Editing a minibinder against a Bacillus multidrug efflux transporter regulator

The target was a multidrug efflux transporter transcriptional regulatory protein from Bacillus, or possibly one domain of it.

Target sequence: MLDEEEIRIIQTEAEGIGPENVLNASYSKLKKFIESADGFTNNSYGATFSFQPYTSIDEMTYRHIFTPVLTNKQISSITPDMEITTIPKGRYACIAYNFSPEHYFLNLQKLIKYIADRQLTVVSDVYELIIPIHYSPKKQEEYRVEMKIRIAE

Starting binder sequence: MPRSGFDDEELEELLSLLLQAIIELWRRIISRIVNGDDGDSEEIRRDLRMLRRMMRMYMEALREYFGR

Predicted complex (target, then binder):
């Protein structure tokens, strides 16, 4: 377990993001979008979902999607769909690994088992963070995944 | 059973591209919020719709990969 500092985030409702049929014809469009992007960024992004004993990805839906806010500047306007909030300071059960589709669900299950084995009291949704390891979004092939959940002290 | 016709290597490439796209969309949204004016509201909403679509594709691709 780790004591974590407060993180400012901008979040919005996920509107039930989970697996569902998608258009395969979007692949070439996606490649063009990435090639046209000019971003150098060290931003990460995340999503939240409820703490449950998941047995399949089919059972998962995100509640909120978010990105950290790394500036202290006053945010001049925000749409009604979005809010500035925090991942609160506190004690967290955490797991971290280099992203691999093969390991995604296994590592979630490890976190769930850790909490159950230690009989920890959960007081938040699970926060999933995707963090680029290298500096160019157009060339990024490596991502670190952090999954963490707040534990009652 | 293959649902999309993608093999494992193609799904991994798709997942990588989706993660890149999601990060770029968030960067654009944050840039508009921090540096934009009142006229950017509809563009932010469009980017959010695209972002949600990319995240659905991400979850679907994970489901397809893990179910193999």
């Amino acid at each position: 377990m780790l004591d974590e500092e407060e993180i400012r985030i901008i979040q919005t409702e996920a509107e039930g993001i989970g697996p569902e049929n998608v258009l395969n014809a979007s692949y070439s469009k996606l490649k063009k979008f990435i090639e046209s992007a000019d971003g150098f960024t060290n931003n990460s992004y995340g999503a939240t979902f409820s703490f449950q004993p998941y047995t399949s990805i089919d059972e998962m839906t995100y509640r909120h999607i978010f990105t950290p806010v790394l500036t202290n500047k006053q945010i001049s306007s925000i749409t009604p769909d979005m809010e500035i909030t925090t991942i609160p300071k506190g004690r967290y059960a955490c797991i971290a690994y280099n992203f691999s589709p093969e390991h995604y669900f296994l590592n979630l299950q490890k976190l769930i088992k850790y909490i159950a084995d230690r009989q920890l009291t959960v007081v938040s949704d699970v926060y999933e963070l995707i963090i680029p390891i290298h500096y160019s979004p157009k060339k990024q092939e490596e991502y670190r995944v952090e999954m963490k959940i707040r534990i009652a002290e | 059973m293959p649902r999309s016709g993608f093999d494992d290597e193609e799904l991994e490439e798709l997942l990588s591209l989706l993660l890149q796209a999601i990060i770029e969309l968030w960067r654009r949204i944050i840039s508009r919020i921090v540096n934009g004016d009142d006229g950017d509201s509809e563009e932010i909403r469009r980017d959010l719709r695209m972002l949600r679509r990319m995240m659905r594709m991400y979850m679907e691709a994970l489901r397809e990969y893990f179910g193999r």

Every structure and binding outcome described here was computed rather than measured.

The first candidate added L15M, Q20N and L48Y to the starting binder, the initial baseline, and predicted binding was greatly reduced. Leu15 and Gln20, in the binder's first helix, had touched the target's Pro101 and Ile34, while Leu48, in its second helix, had rested against the target's Met82. The larger tyrosine may have crowded that spot, but the candidate could not be placed reliably on the target, and the edits were discarded.

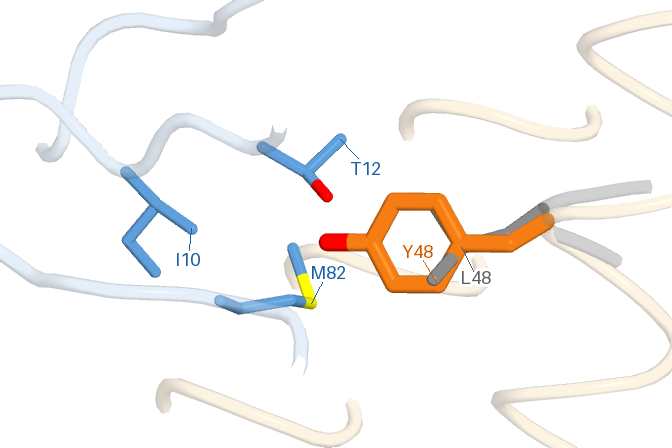
L48Y is overlaid on the earlier pose near target Ile10, Thr12 and Met82, with the old side chain gray, the new one orange and target residues blue. These views use one predicted model apiece and draw its polar contacts as dashes; some don't hold up in repeat predictions, and the text doesn't count them.

With L15F, A21R and I23Y, predicted affinity was lower. On the binder's first helix, Phe15 added a contact with the target's Phe99, Arg21 traded the target's Phe33 for Ile34, and Tyr23 hydrogen-bonded to the backbone of the target's Asn42 and Asn43. However, the binder's Leu17 and Leu18 both lost touch with the target's Leu30. The bulkier side chains may have shifted the helix at the expense of existing hydrophobic contacts. The baseline stood.

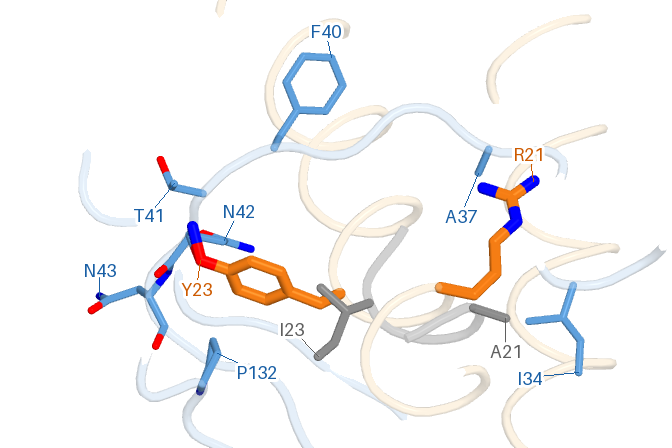
I23Y and A21R are shown with target Ile34, Ala37, Phe40, Asn42 and Asn43.

The next candidate carried M1P and R63K, and predicted binding improved. Binder position 1 made no lasting contact in either form. Near the end of the second helix, Arg63 had formed a salt bridge with the target's Asp58. Lys63 stayed beside Asp58 without that bridge, touched the target's Ile57 and hydrogen-bonded to the backbone of its Met60, suggesting that the slimmer side chain fitted better. Gly39, in the loop between the binder's helices, also gained a backbone hydrogen bond to the target's Thr79. This became the baseline.

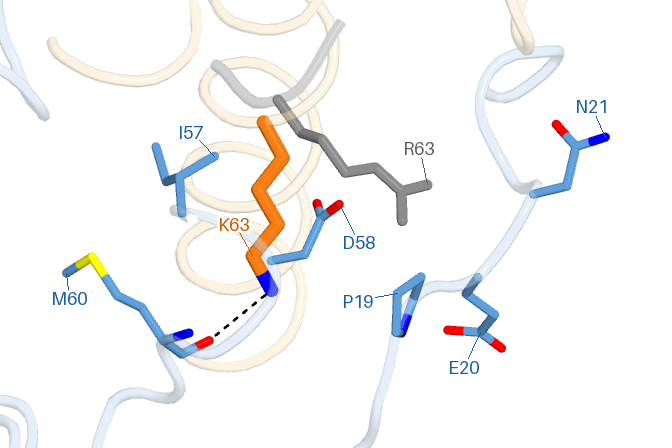
R63K is shown with target Pro19, Ile57, Asp58 and Met60.

L19Y and M55W together made predicted binding much weaker and were dropped. The binder's Leu19 had sat among the target's Tyr45, Phe99 and Tyr143, and its Met55 against the target's Tyr45, Tyr62 and Ile65. No dependable pose emerged, perhaps because these aromatic surroundings left too little room for larger, rigid rings.

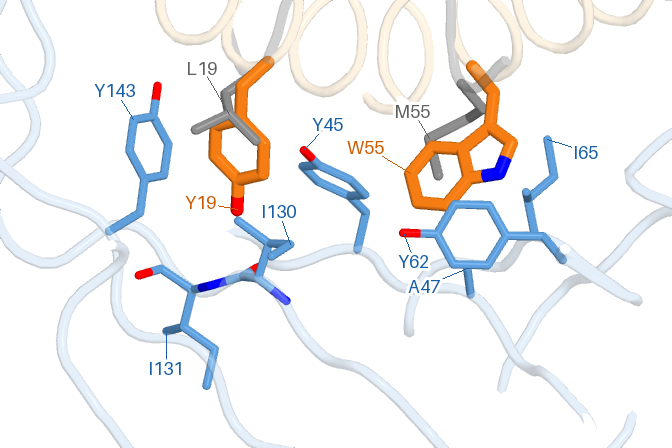
L19Y and M55W are overlaid on the earlier pose near target Tyr45, Tyr62, Ile65 and Tyr143.

For G39S and K63E, the predicted effect was strongly negative, and the baseline was kept. The binding pose was uncertain, but either edit could have done harm. Serine might have restricted the binder loop that bonded to the target's Thr79, while Glu63 would have brought a negative charge close to the target's Asp58.

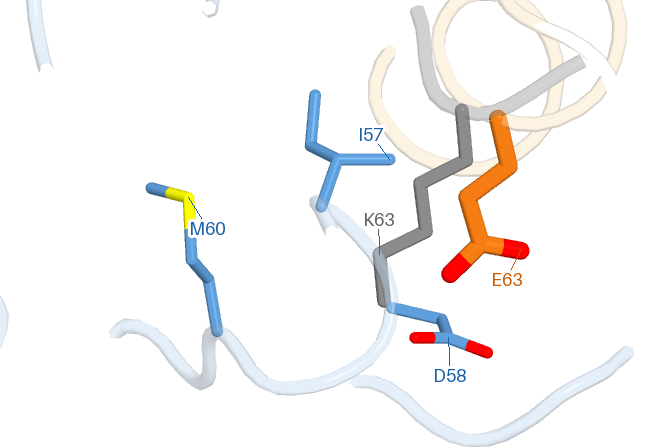
K63E is shown with target Ile57, Asp58 and Met60.

When R3P, L19F and D40E were combined, computed binding went down sharply. Binder position 3 remained free of steady contacts. Phe19 exchanged the target's Tyr45 for Ile130, and Glu40 lost the contact that Asp40 had made with the target's Thr79. The hydrogen bonds from the binder's Gly39 and Lys63 also disappeared. The cause could have been the ring at 19 or the altered loop, and none of the edits was retained.

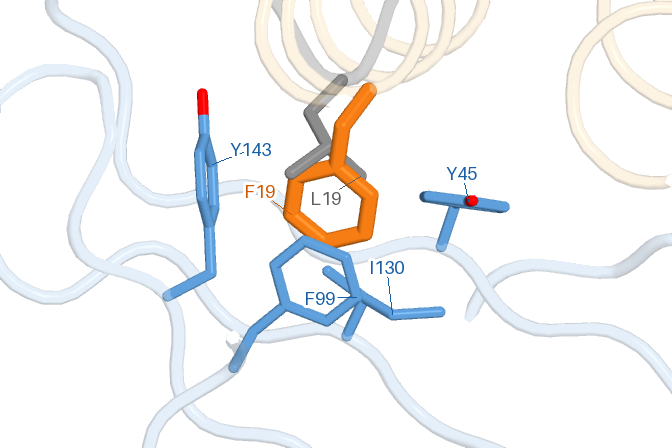
L19F is shown with target Tyr45, Phe99, Ile130 and Tyr143.

The pair L19M and V34E gave higher predicted affinity. Like phenylalanine, the binder's Met19 touched the target's Phe99, Ile130 and Tyr143, so the difference may have lain in its flexibility or in the accompanying edits. Late in the first helix, Glu34 met the target's Thr71, whereas Val34 had met its Lys73. The binder's Glu12 and Phe66 also gained contact with the target's Pro101. Both edits entered the baseline.

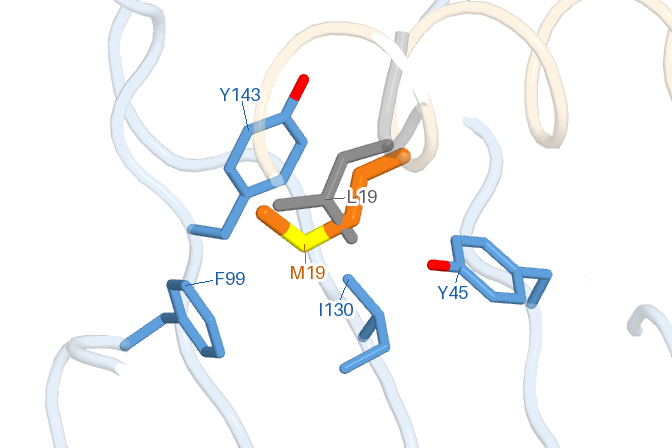
L19M is shown with target Tyr45, Phe99, Ile130 and Tyr143.

Predicted binding was essentially unchanged by M19L, I44L and F66Y. The binder's Leu19 gave up the target's Ile130, while Leu44 settled against the target's Thr79, which Ile44 had only grazed. At the end of the second helix, Tyr66 kept most of the phenylalanine's contacts and added hydrogen bonds to the target backbone around Pro101 to Phe105. These brought no net gain, possibly because burying a hydroxyl group costs its bonds to water. The baseline stayed.

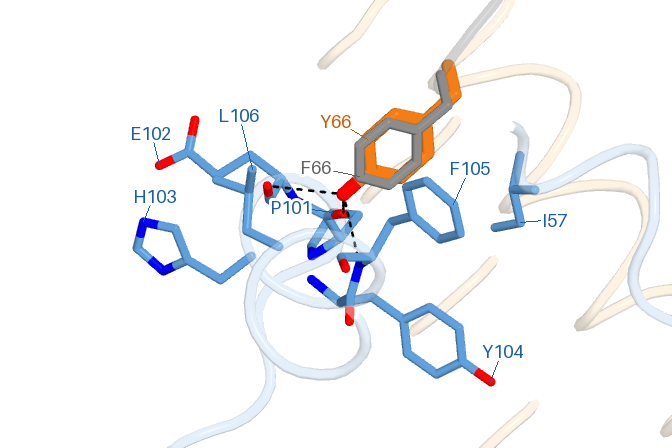
F66Y is shown with target Ile57 and the stretch from Pro101 to Leu106.

Another candidate combined M19L, E24I and K63R, and its predicted binding was far weaker. The binder's Leu19 added the target's Tyr45 to its contacts, and Ile24 added the target's Ile34 and Thr41. Arg63 kept the bond to the target's Met60 but lost its Ile57 and Asp58, and the binder's Glu12 came near the like-charged target Glu102. Since Leu19 had just been tolerated, the arginine was a plausible cause, though it was not tested alone. The candidate was set aside.

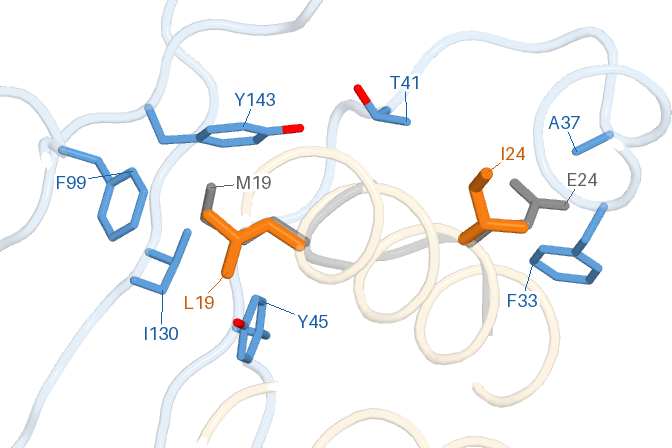
M19L and E24I are shown with target Phe33, Ala37, Thr41, Tyr45, Phe99 and Tyr143.

L17V with Y65W left predicted affinity about the same, so the baseline remained. In the first helix, Val17 no longer reached the target's Tyr27 but still touched its Leu30, Lys31 and Ile34. In the second, Trp65 lay against the target's Pro101 and Glu102, as tyrosine had. Both sites apparently accepted a change of size that preserved their chemical character.

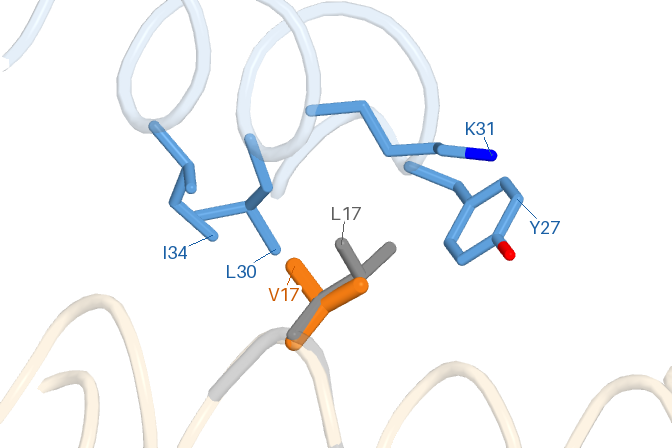
L17V is shown with target Tyr27, Leu30, Lys31 and Ile34.

After E24D and R52H, computed binding went down. The binder's shorter Asp24 kept the target's Ala37 but lost its Phe33. In the second helix, His52 retained a hydrogen bond to the backbone of the target's Glu13, but not the one Arg52 had made to its Thr12. Both positions may have needed the longer reach, and neither edit was kept.

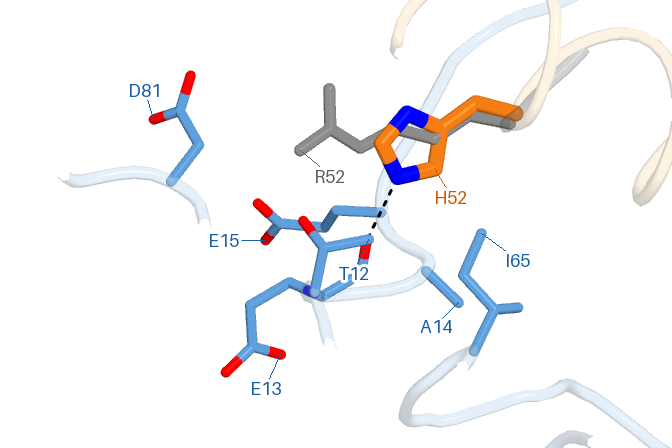
R52H is shown with target Thr12, Glu13, Ala14 and Ile65.

The predicted effect of E13I and G39F was a large loss of binding, and they were rejected. The binder's Glu13 had hydrogen-bonded to the target's Tyr27, which an isoleucine side chain cannot do, and its Gly39 had bonded through the backbone to the target's Ser77 and Thr79. As with Ser39, no trustworthy pose was found, consistent with a loop that needed glycine's small size or flexibility.

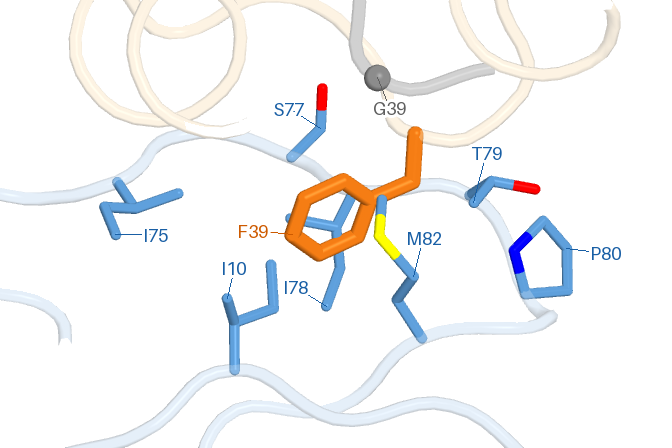
G39F is overlaid on the earlier pose near target Ile75, Ser77, Thr79 and Met82.

F6N and L51E reduced predicted binding severely, leaving the baseline in place. The binder's Phe6, ahead of the first helix, had only brushed the target's Leu23, whereas Leu51, in the second, had lain against the target's Ile65. The new pose was unresolved, but placing a carboxylate against that hydrophobic side chain would probably have been costly.

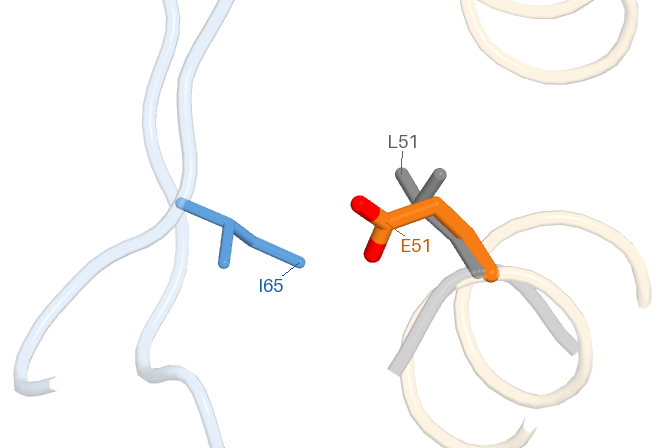
L51E is overlaid on the earlier pose beside target Ile65.

With I23L, E34R and M59R, predicted affinity was much lower. The binder's Ile23 had nestled among the target's Thr41, Tyr45, Pro132 and Tyr143, its Glu34 had touched the target's Thr71, and its Met59 the target's Tyr62. Without a reliable pose, the altered branching, reversed charge and added charge could not be told apart as causes. All were discarded.

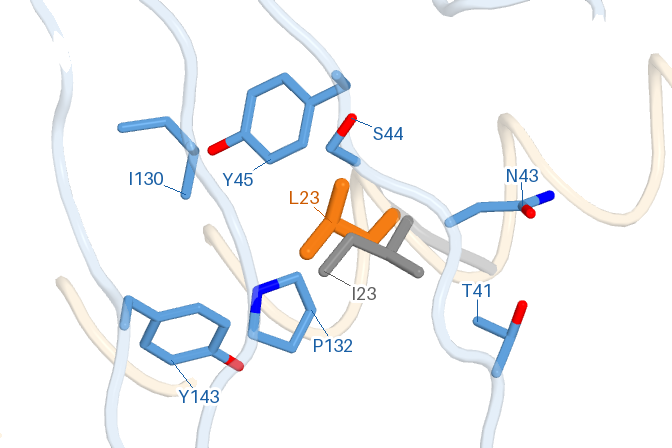
I23L is overlaid on the earlier pose near target Thr41, Tyr45, Pro132 and Tyr143.

Computed binding fell steeply with L17E and R53E, which were also left behind. Of the target residues that Leu17 had touched, Glu17 kept only Ile34, and the binder's nearby Glu13 lost its bond to the target's Tyr27. Glu53 could not maintain the salt bridge that Arg53 had made with the target's Glu20. Given the tolerance of valine, position 17 seemed to need hydrophobicity more than length, though the charge reversal may have shared the blame.

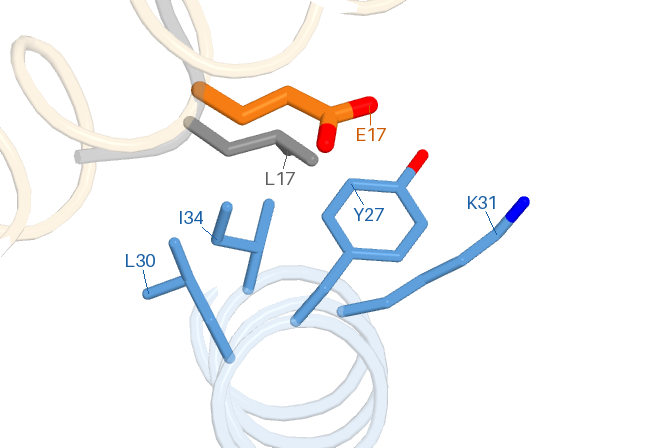
L17E is shown with target Tyr27, Leu30, Lys31 and Ile34.

A candidate with I23Q, E24I and R32K had stronger predicted binding. The binder's Gln23 retained contact with the target's Thr41, Tyr45 and Tyr143 while hydrogen-bonding to its Tyr143 and to the backbone of its Asn43. Tyr23 had also bonded to Asn43, so glutamine's smaller size may have mattered. Ile24 offered a nonpolar side chain to the target's Phe33, Ile34 and Ala37, although it had also appeared in a much poorer candidate. Binder position 32 made no steady contact before or after. These edits formed the new baseline.

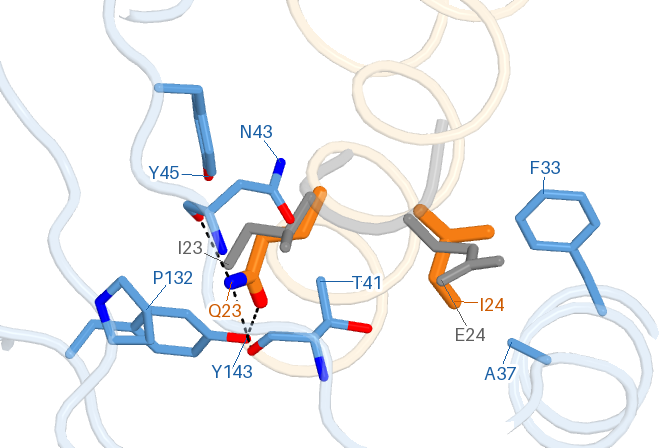
I23Q and E24I are shown with target Phe33, Ala37, Thr41, Asn43, Tyr45 and Tyr143.

That candidate was the best overall, with a confidently modelled interface and far stronger predicted binding than the start. It carried M1P, L19M, I23Q, E24I, R32K, V34E and R63K.

Final binder sequence: PPRSGFDDEELEELLSLLMQAIQILWRRIISKIENGDDGDSEEIRRDLRMLRRMMRMYMEALKEYFGR

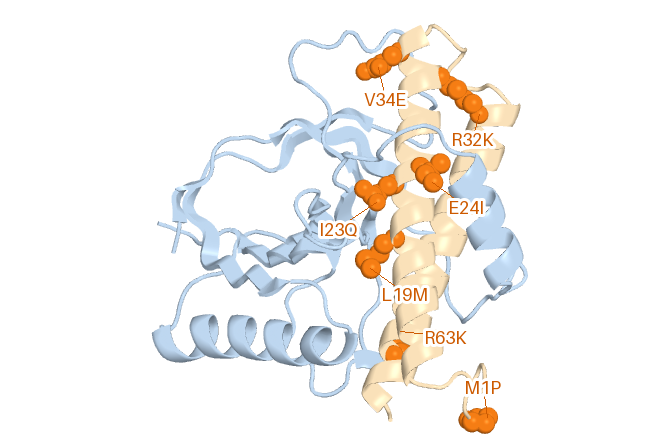
The final complex is shown with the target pale blue, the binder pale orange and the side chains that differ from the start as orange spheres.

Because edits always came in groups, preferences at single positions remained inferences. The predictions favored hydrophobic residues at binder positions 17 and 24 against the target helix bearing Leu30, Phe33 and Ile34, and at 51 and 55 against its Ile65. They favored methionine or leucine at 19 beside the target's Phe99 and Tyr143, and aromatic rings at 65 and 66 along the helix starting at its Pro101. The binder's Trp26, never edited, lay against the target's Tyr45, Ile65 and Met82.

Among the polar and loop positions of the binder, the predictions favored glutamine at 23 to bond with the target's Asn43 and Tyr143, arginine at 52 and 53 to reach its Thr12 and Glu20, lysine at 63 beside its Asp58, and glycine at 39. They disfavored candidates with aromatic rings at 19 or 23, tryptophan at 55, or glutamate on hydrophobic patches (17 and 51) or next to acidic target residues (53 and 63).